# Side-chain replacements in a minibinder against a Roadblock/LAMTOR2 domain

A binder at this site on the Roadblock/LAMTOR2 domain-containing protein from Peronosporaceae had to cover aromatic and aliphatic side chains while accommodating the charged groups among them. Burying nonpolar surface generally favors association, whereas burying a polar group is costly unless a partner replaces the water it loses.

Target sequence: MTESSYDGVCFFTLSGRVEYRNGCFCASSSSDSLDVDPLQFLALFDQLTRQAIQKERHIESMTPALRFGSNVFHVVSATFSSICAVTNGKTHGLVVEKLPFGVLVVAFSAPLRLETVFSRLEDACAAHRY

Starting minibinder, 67 residues: SKSIREQIEEAKDPVDVIFKFVYALRRLKSSKIKKKLQRMAKNAKTLEELKDILWYMEEQYLKEEGQ

Co-folded model of the target and the binder:
């Protein structure tokens, strides 16, 4: 069984404390690094949750983008439990999963595809949602 | 009913191993050991390196439980 390398993985608690990070989410610097702000993601999921309770699904319909310095990821889907985003040309992607005990952020690049990464992460997260 | 060893060997995606790391980290009491483990995990570059860290975490947990 082979695995593809993600560019980075970050996991943080619902209070915003990072419990795991590697790869591009480490603070070492290069233009390829992504500086995650856990509180920004937590606030976004809170908003998505409120809109789901009100049965409103339009929060991301305008021009939703996730910005990390010079890196811009365009959101292609966002729900109370997941956000999927890609850069222009789909050369890089981001999947964010909200779990009862924290938030998982995964960055990846071509040739990995968003659909493949999302499916893998949904499978991995399924046992942890309850 | 599955042993920790079996659970580690069954992991197929780095994310599965990362979840096990988070759970194992939360079970440990020593803050010094926890900080060391987070540095080790941050520097791990392969799935097998992450699995090796999990084996070490299990050993540390058993030491704490055997006190």
């Amino acid at each position: 069984m082979t695995e593809s390398s993600y560019d980075g993985v970050c996991f943080f608690t619902l209070s915003g404390r990072v419990e795991y990070r590697n790869g591009c989410f480490c603070a070492s610097s290069s233009s390829d690094s992504l500086d995650v702000d856990p509180l920004q993601f937590l606030a976004l999921f809170d908003q998505l949750t409120r809109q789901a309770i009100q049965k409103e699904r339009h929060i991301e319909s305008m021009t939703p983008a996730l910005r990390f310095g010079s890196n811009v990821f365009h959101v292609v889907s966002a729900t109370f439990s997941s956000i999927c985003a890609v850069t222009n040309g789909k050369t890089h992607g981001l999947v964010v999963e909200k779990l009862p005990f924290g938030v998982l952020v995964v960055a990846f690049s071509a040739p990995l595809r968003l659909e493949t990464v999302f499916s893998r992460l949904e499978d991995a997260c399924a046992a942890h949602r309850y | 009913s599955k042993s920790i060893r079996e659970q580690i060997e069954e992991a197929k995606d780095p994310v599965d191993v990362i979840f096990k790391f988070v759970y194992a980290l939360r079970r440990l009491k020593s803050s010094k050991i926890k900080k060391k483990l987070q540095r080790m995990a941050k520097n791990a570059k392969t799935l097998e390196e992450l699995k090796d860290i999990l084996w070490y975490m299990e050993e540390q947990y058993l030491k704490e439980e055997g006190q």

All structures and outcomes were computed rather than measured, with each replacement judged by how a predictive model scored the interface. Each variant was made from, and compared with, the best design so far. Residues belong to the binder unless identified as the target's.

## Contacts with the target's aromatic residues

The first variant combined D13->F and A41->L. D13, in a loop, had hydrogen-bonded to and rested against target Y6, while A41 in helix 3 lay against target Y20. The pair ranked far lower than the starting design and was not kept. The binder could not be placed reliably on the target. A lost hydrogen bond or crowding at position 41 might have been responsible, but the two effects could not be separated.

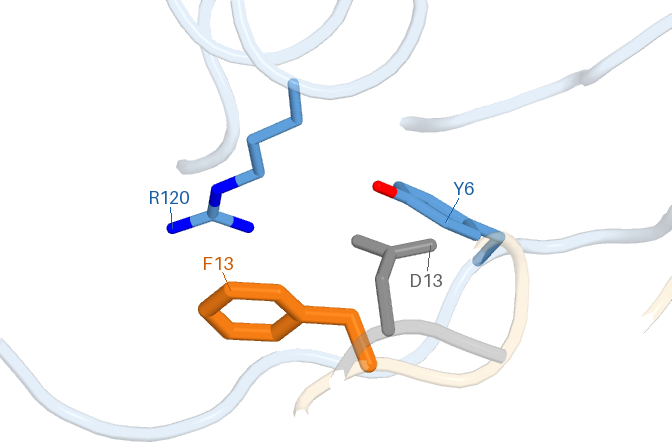
D13->F is shown near target Y6 and R120, with the old side chain in gray, the new one in orange and target residues in blue. These views use one predicted model apiece and draw its polar contacts as dashes; the discussion ignores those that don't recur across predictions.

Y23->K replaced a helix 2 tyrosine that touched target F101 and H128 and hydrogen-bonded to the histidine. Predicted affinity was essentially unchanged, and Y23 stayed. Lysine preserved both the contact with target F101 and the hydrogen bond, suggesting that the ring itself was dispensable.

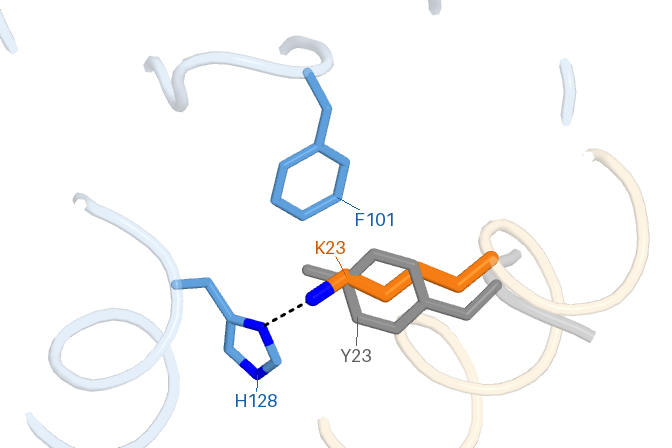
Y23->K is shown with target F101 and H128.

F19->W enlarged a helix 2 side chain that sat in a pocket formed by target F11, L99, F101, A124, C125 and H128. The variant ranked about level with the start, so F19 was retained. Tryptophan reached target L104 and hydrogen-bonded to the backbone of target A124, but no longer touched target C125. Nearby, V15 gained contact with target A124, while Y23 and R26 lost theirs with target F101. These gains and losses may have cancelled.

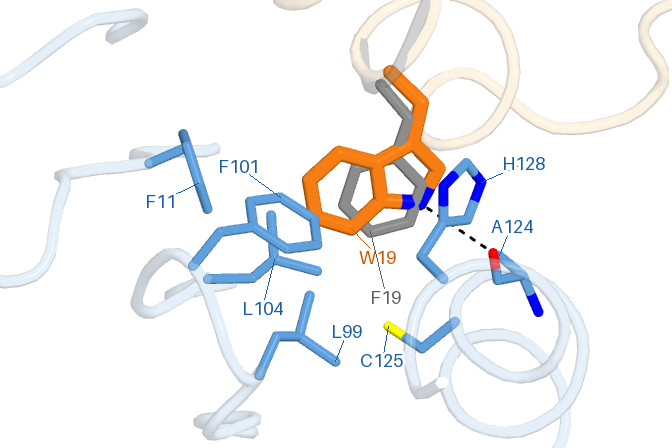
F19->W is shown among target F11, L99, F101, L104, A124, C125 and H128.

## Helix 3 and the target strand

L25->S was paired with K42->L. L25 in helix 2 had only grazed target E19, and K42 in helix 3 had leaned on target C26. The predicted effect was negative, and neither replacement was carried forward. No dependable model of the complex emerged, so the contacts offered no way to assign the loss to either position.

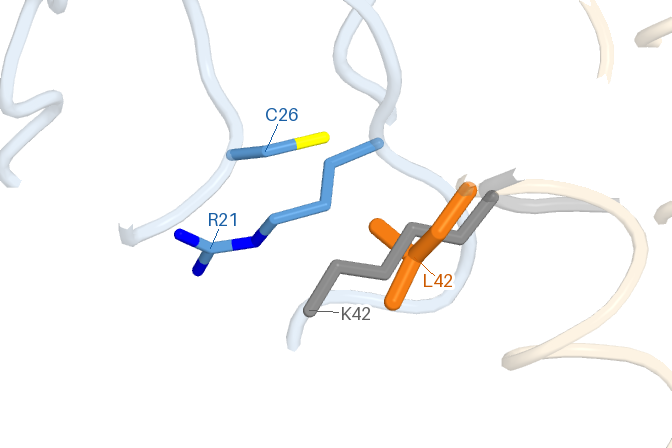
K42->L is shown with target R21 and C26.

K42->E, made alone, reversed the charge of the side chain beside target C26. This replacement was expected to enhance affinity greatly, and the variant became the best design so far. Glutamate kept the cysteine contact, lay against target R21 and formed a salt bridge with it. The likely explanation was that a positive charge near the arginine had given way to a complementary negative one.

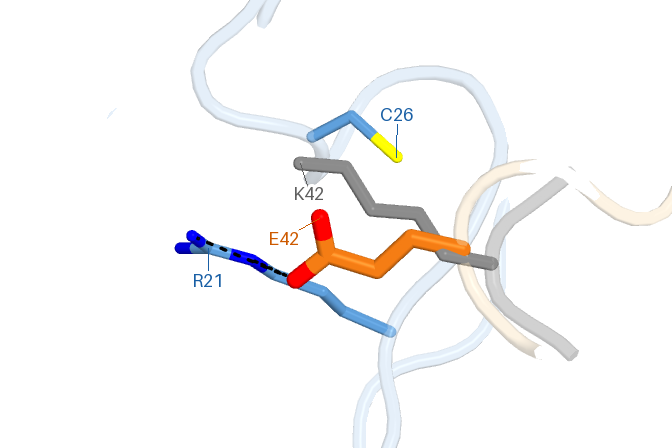
K42->E is shown with target R21 and C26.

With E42 in place, A41->I put a branched side chain where a methyl group had met target Y20. Predicted affinity was much lower, and alanine was kept. Isoleucine still touched the tyrosine, but Q38 lost its hydrogen bonds to the backbone of target V18 and E19, and Y23 parted from target F101. The extra bulk probably held helix 3 away from the target strand.

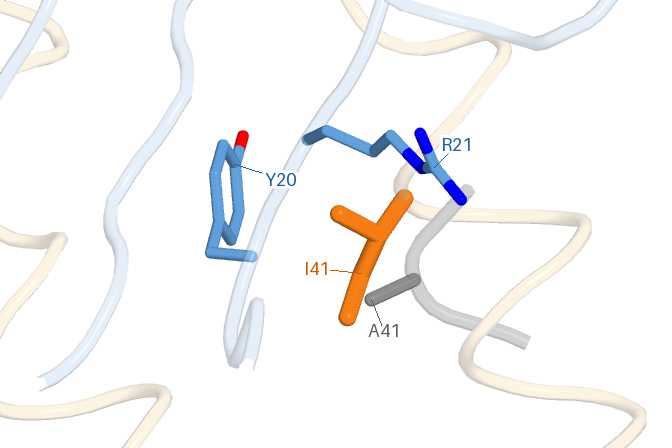
A41->I is shown with target Y20 and R21.

## The pocket and the charged residues around it

F19->W was then tested in the E42 design, where phenylalanine filled the same pocket between target F11, F101 and H128. Again the predicted effect was neutral, and F19 remained. Tryptophan made the same contacts as before, including the hydrogen bond to the backbone of target A124, this time without losses at other binder positions. The pocket apparently accepted the larger ring without rewarding it.

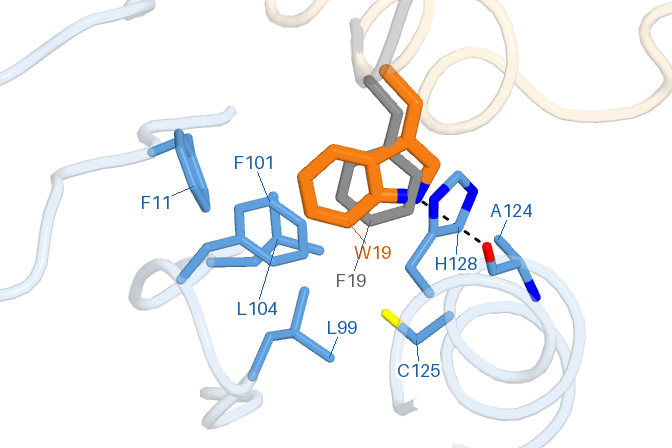
F19->W is shown with target F11, L99, F101, L104, A124, C125 and H128.

E42->L exchanged the glutamate that touched target C26 and paired with target R21 for a nonpolar residue of similar size. By the score, this variant was far inferior, and it was dropped. Leucine only brushed those two residues, and Q38 lost its hydrogen bond to the backbone of target V18. Nonpolar bulk seemed a poor substitute for the salt bridge.

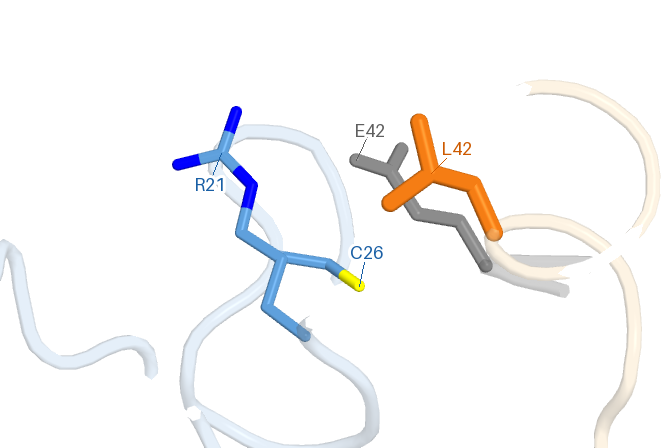
E42->L is shown with target R21 and C26.

I18->R introduced a charge into helix 2, where isoleucine had nestled against target V9 and Y20. The variant ranked much lower and was set aside. Its binding arrangement was too uncertain for contacts to be read, but a long, charged side chain would plausibly be hard to accommodate on this largely nonpolar patch.

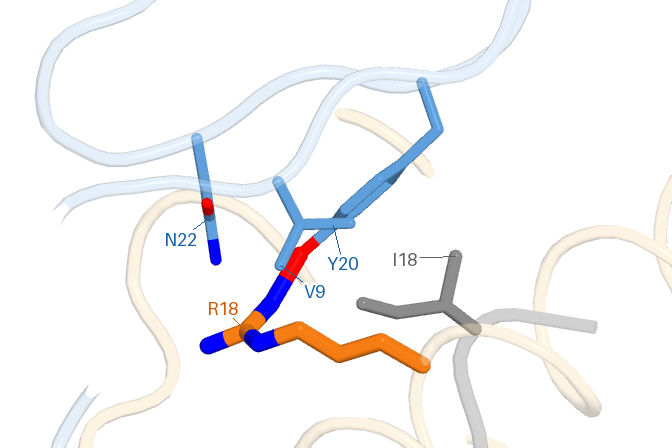
I18->R is shown with target V9, Y20 and N22.

R26->Y replaced a helix 2 arginine that touched target E19 and F101, forming a salt bridge with the former and a hydrogen bond to the backbone of the latter. A large reduction in affinity was expected, so R26 stayed. Of these interactions, tyrosine kept only the packing against target F101. Contacts also shifted elsewhere: salt bridges appeared from K34 to target E19 and from D13 to target R120, while V15 left target L104 and I18 left target Y20. The arginine's polar contacts may therefore have helped to position the whole helix.

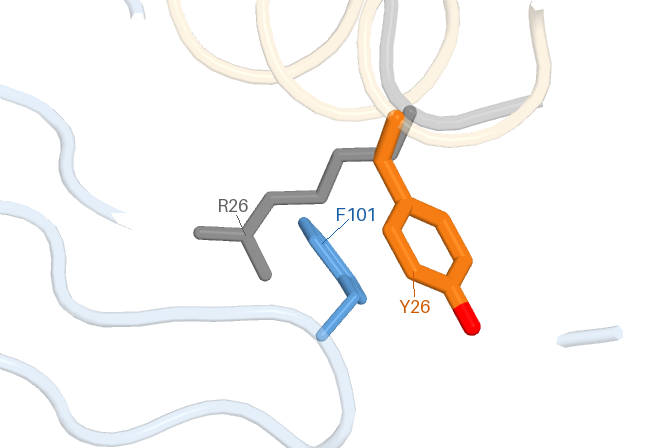
R26->Y is shown with target F101, with the old binder laid onto the new pose.

F19->L removed the aromatic ring that spanned the pocket from target L99 and F101 to target A124 and H128. Predicted affinity was lower, and the replacement was not adopted. Leucine retained target F11, A124, C125 and H128 but fell short of target L99 and F101, and Y23 lost its hold on target H128. The smaller side chain probably left the pocket underfilled.

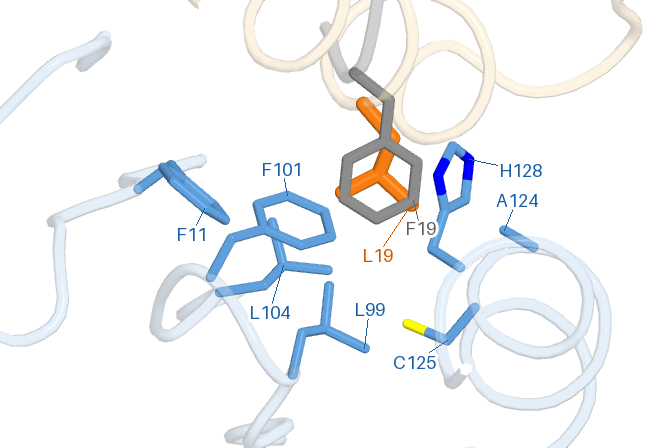
F19->L is shown among target F11, L99, F101, L104, A124, C125 and H128.

F19->Y added a hydroxyl to the ring occupying that same pocket. The predicted effect was strongly negative, leaving phenylalanine in place. No reliable bound structure was obtained, so any explanation was tentative. The hydroxyl may have been buried without a partner, unlike the tryptophan NH, which had found the target backbone.

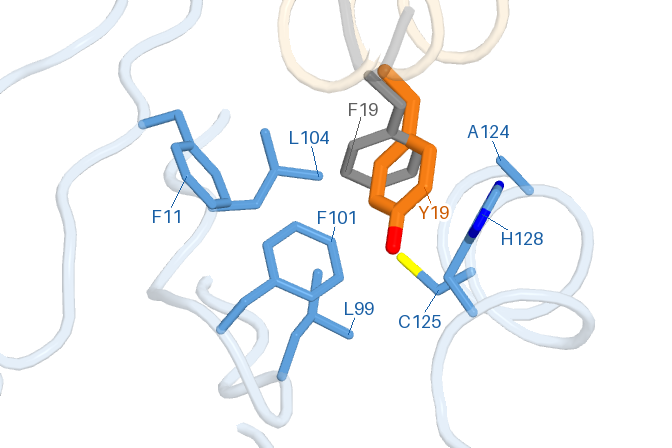
F19->Y is shown among target F11, L99, F101, L104, A124, C125 and H128.

E42->T substituted a short, neutral, polar residue for the glutamate that met target R21 and C26. The variant was inferior by the score, and E42 was retained. Threonine hydrogen-bonded to the backbone of target R21 but lost the packing and the salt bridge. That hydrogen bond might explain why the penalty was milder than with leucine.

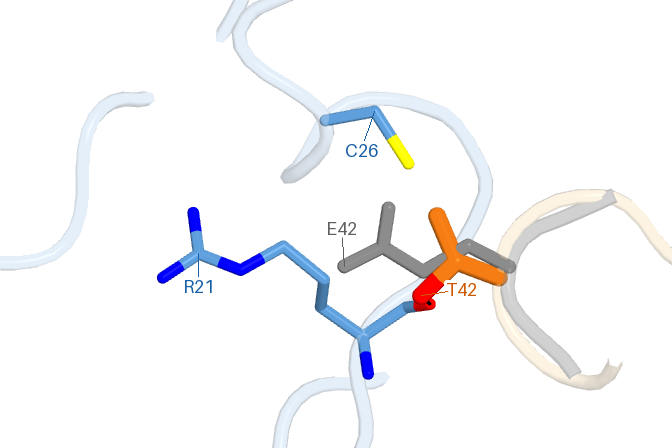
E42->T is shown with target R21 and C26.

## Aliphatic positions along helix 2

L25->M altered a residue at the edge of the interface that made only glancing contact with target E19. It ranked lower, and leucine stayed. Methionine found no consistent partner on the target. Meanwhile F19 lost contact with target A124, which V15 picked up, R26 lost its packing against target E19, and Q38 lost its hydrogen bond to the backbone of target V18. The effect appeared to be indirect, and the contacts did not establish its cause.

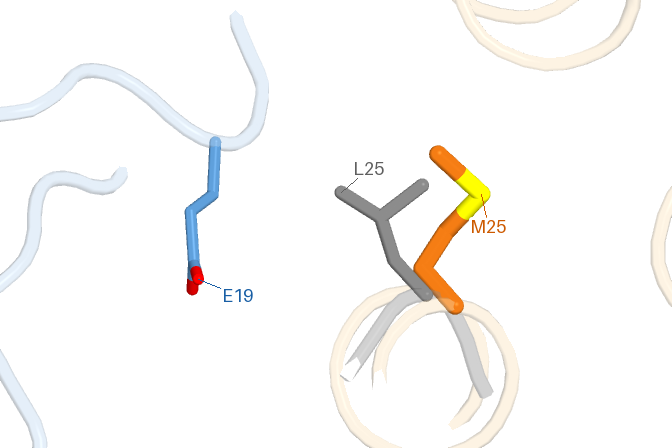
L25->M is shown with target E19.

V15->I added one carbon to a side chain that touched target L104 and L121. Predicted affinity was higher, making this variant, with I15 and E42, the best design so far. Isoleucine kept target L121 and traded target L104 for target Y6, V9 and A124. Its wider nonpolar reach probably outweighed the accompanying loss of contacts between D13 and target Y6 and between F19 and target A124.

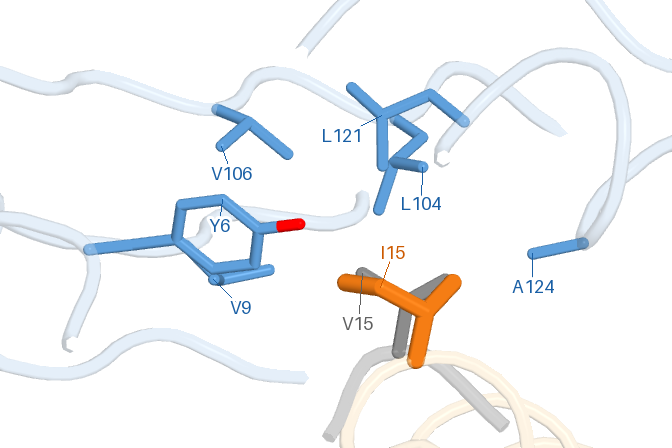
V15->I is shown with target Y6, V9, L104, V106, L121 and A124.

I18->A and K20->V were introduced together. I18 had lain against target V9 and Y20, whereas K20 had no persistent contact with the target. The combination was superior by the score, and both replacements were carried forward. A18 touched only target Y20, and V20 remained without a steady partner. D13 gained a salt bridge to target R120, P14 met target Y6, and I15 reached target V106 while leaving target V9 and A124. F19 also lost target F11. A smaller residue at 18 may have let the helix settle differently, or removing the lysine's charge may have helped, but neither replacement was tested alone.

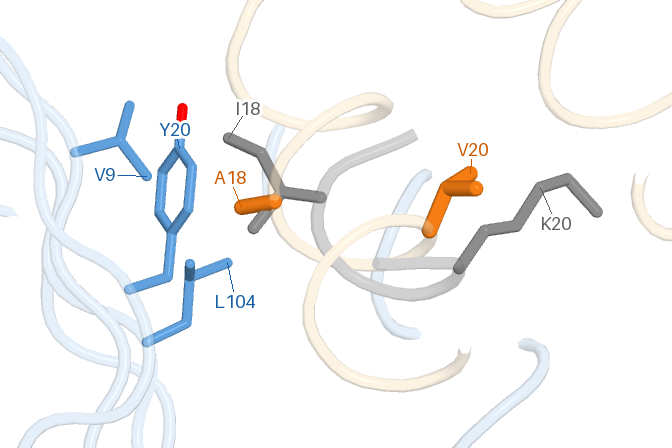
I18->A and K20->V are shown with target V9, Y20 and L104.

L25->F placed an aromatic ring where leucine had skimmed target E19. No appreciable change in affinity was predicted, and L25 was kept. Phenylalanine made equally marginal contact, while V22 shifted from target E19 to target F101. The larger ring seemed to be tolerated without covering much more of the target.

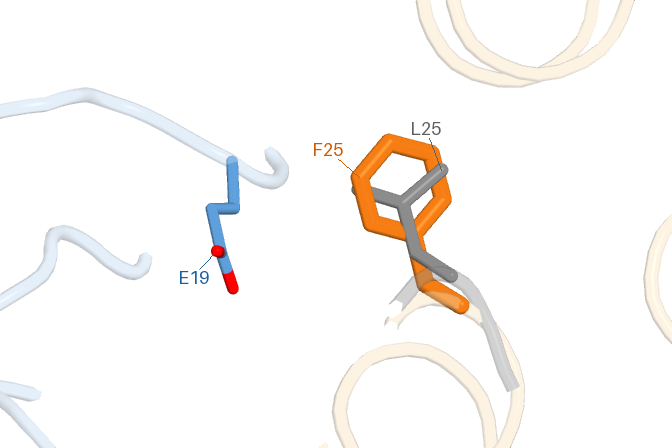
L25->F is shown with target E19.

## The interface as a whole

The best design overall carried V15->I, I18->A, K20->V and K42->E. It ranked far higher than the starting design, and its interface was predicted with confidence.

Final sequence: SKSIREQIEEAKDPIDVAFVFVYALRRLKSSKIKKKLQRMAENAKTLEELKDILWYMEEQYLKEEGQ

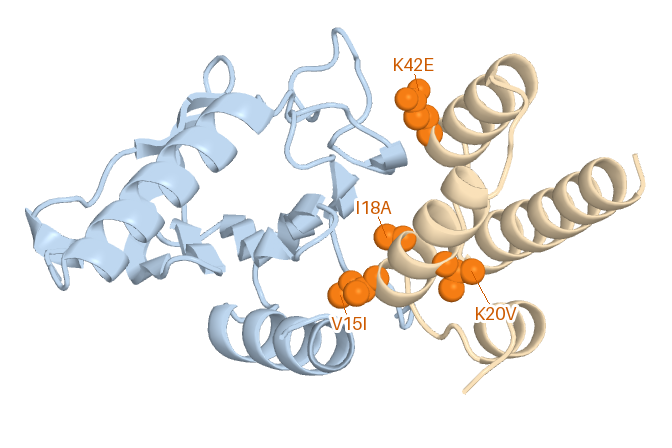
The final complex is shown with the target in pale blue, the binder in pale orange and the side chains that differ from the start as orange spheres.

The predictions favored a nonpolar face on helix 2, centered on an aromatic residue at position 19 that filled the pocket lined by target L99, F101, L104, A124, C125 and H128. Phenylalanine and tryptophan served about equally there. Isoleucine was preferred to valine at 15, where it finally contacted target Y6, V106, R120 and L121. A18, F21 and A41 met target Y20, with a small side chain favored at 41 and alanine at 18 supported only in combination with V20.

Around this face, the predictions favored complementary charges, chiefly glutamate at 42 for target R21 and arginine at 26 for target E19. In the final model, D13 and D16 also paired with target R120, and Q38 hydrogen-bonded to the backbone of target E19, although no variant isolated their contributions. Lysine at 23 and phenylalanine at 25 were tolerated without benefit.

The choices to avoid, as predicted, were leucine and especially tyrosine at 19, arginine at 18, branched bulk at 41, methionine at 25, and replacements that gave up the salt bridges at 26 or 42.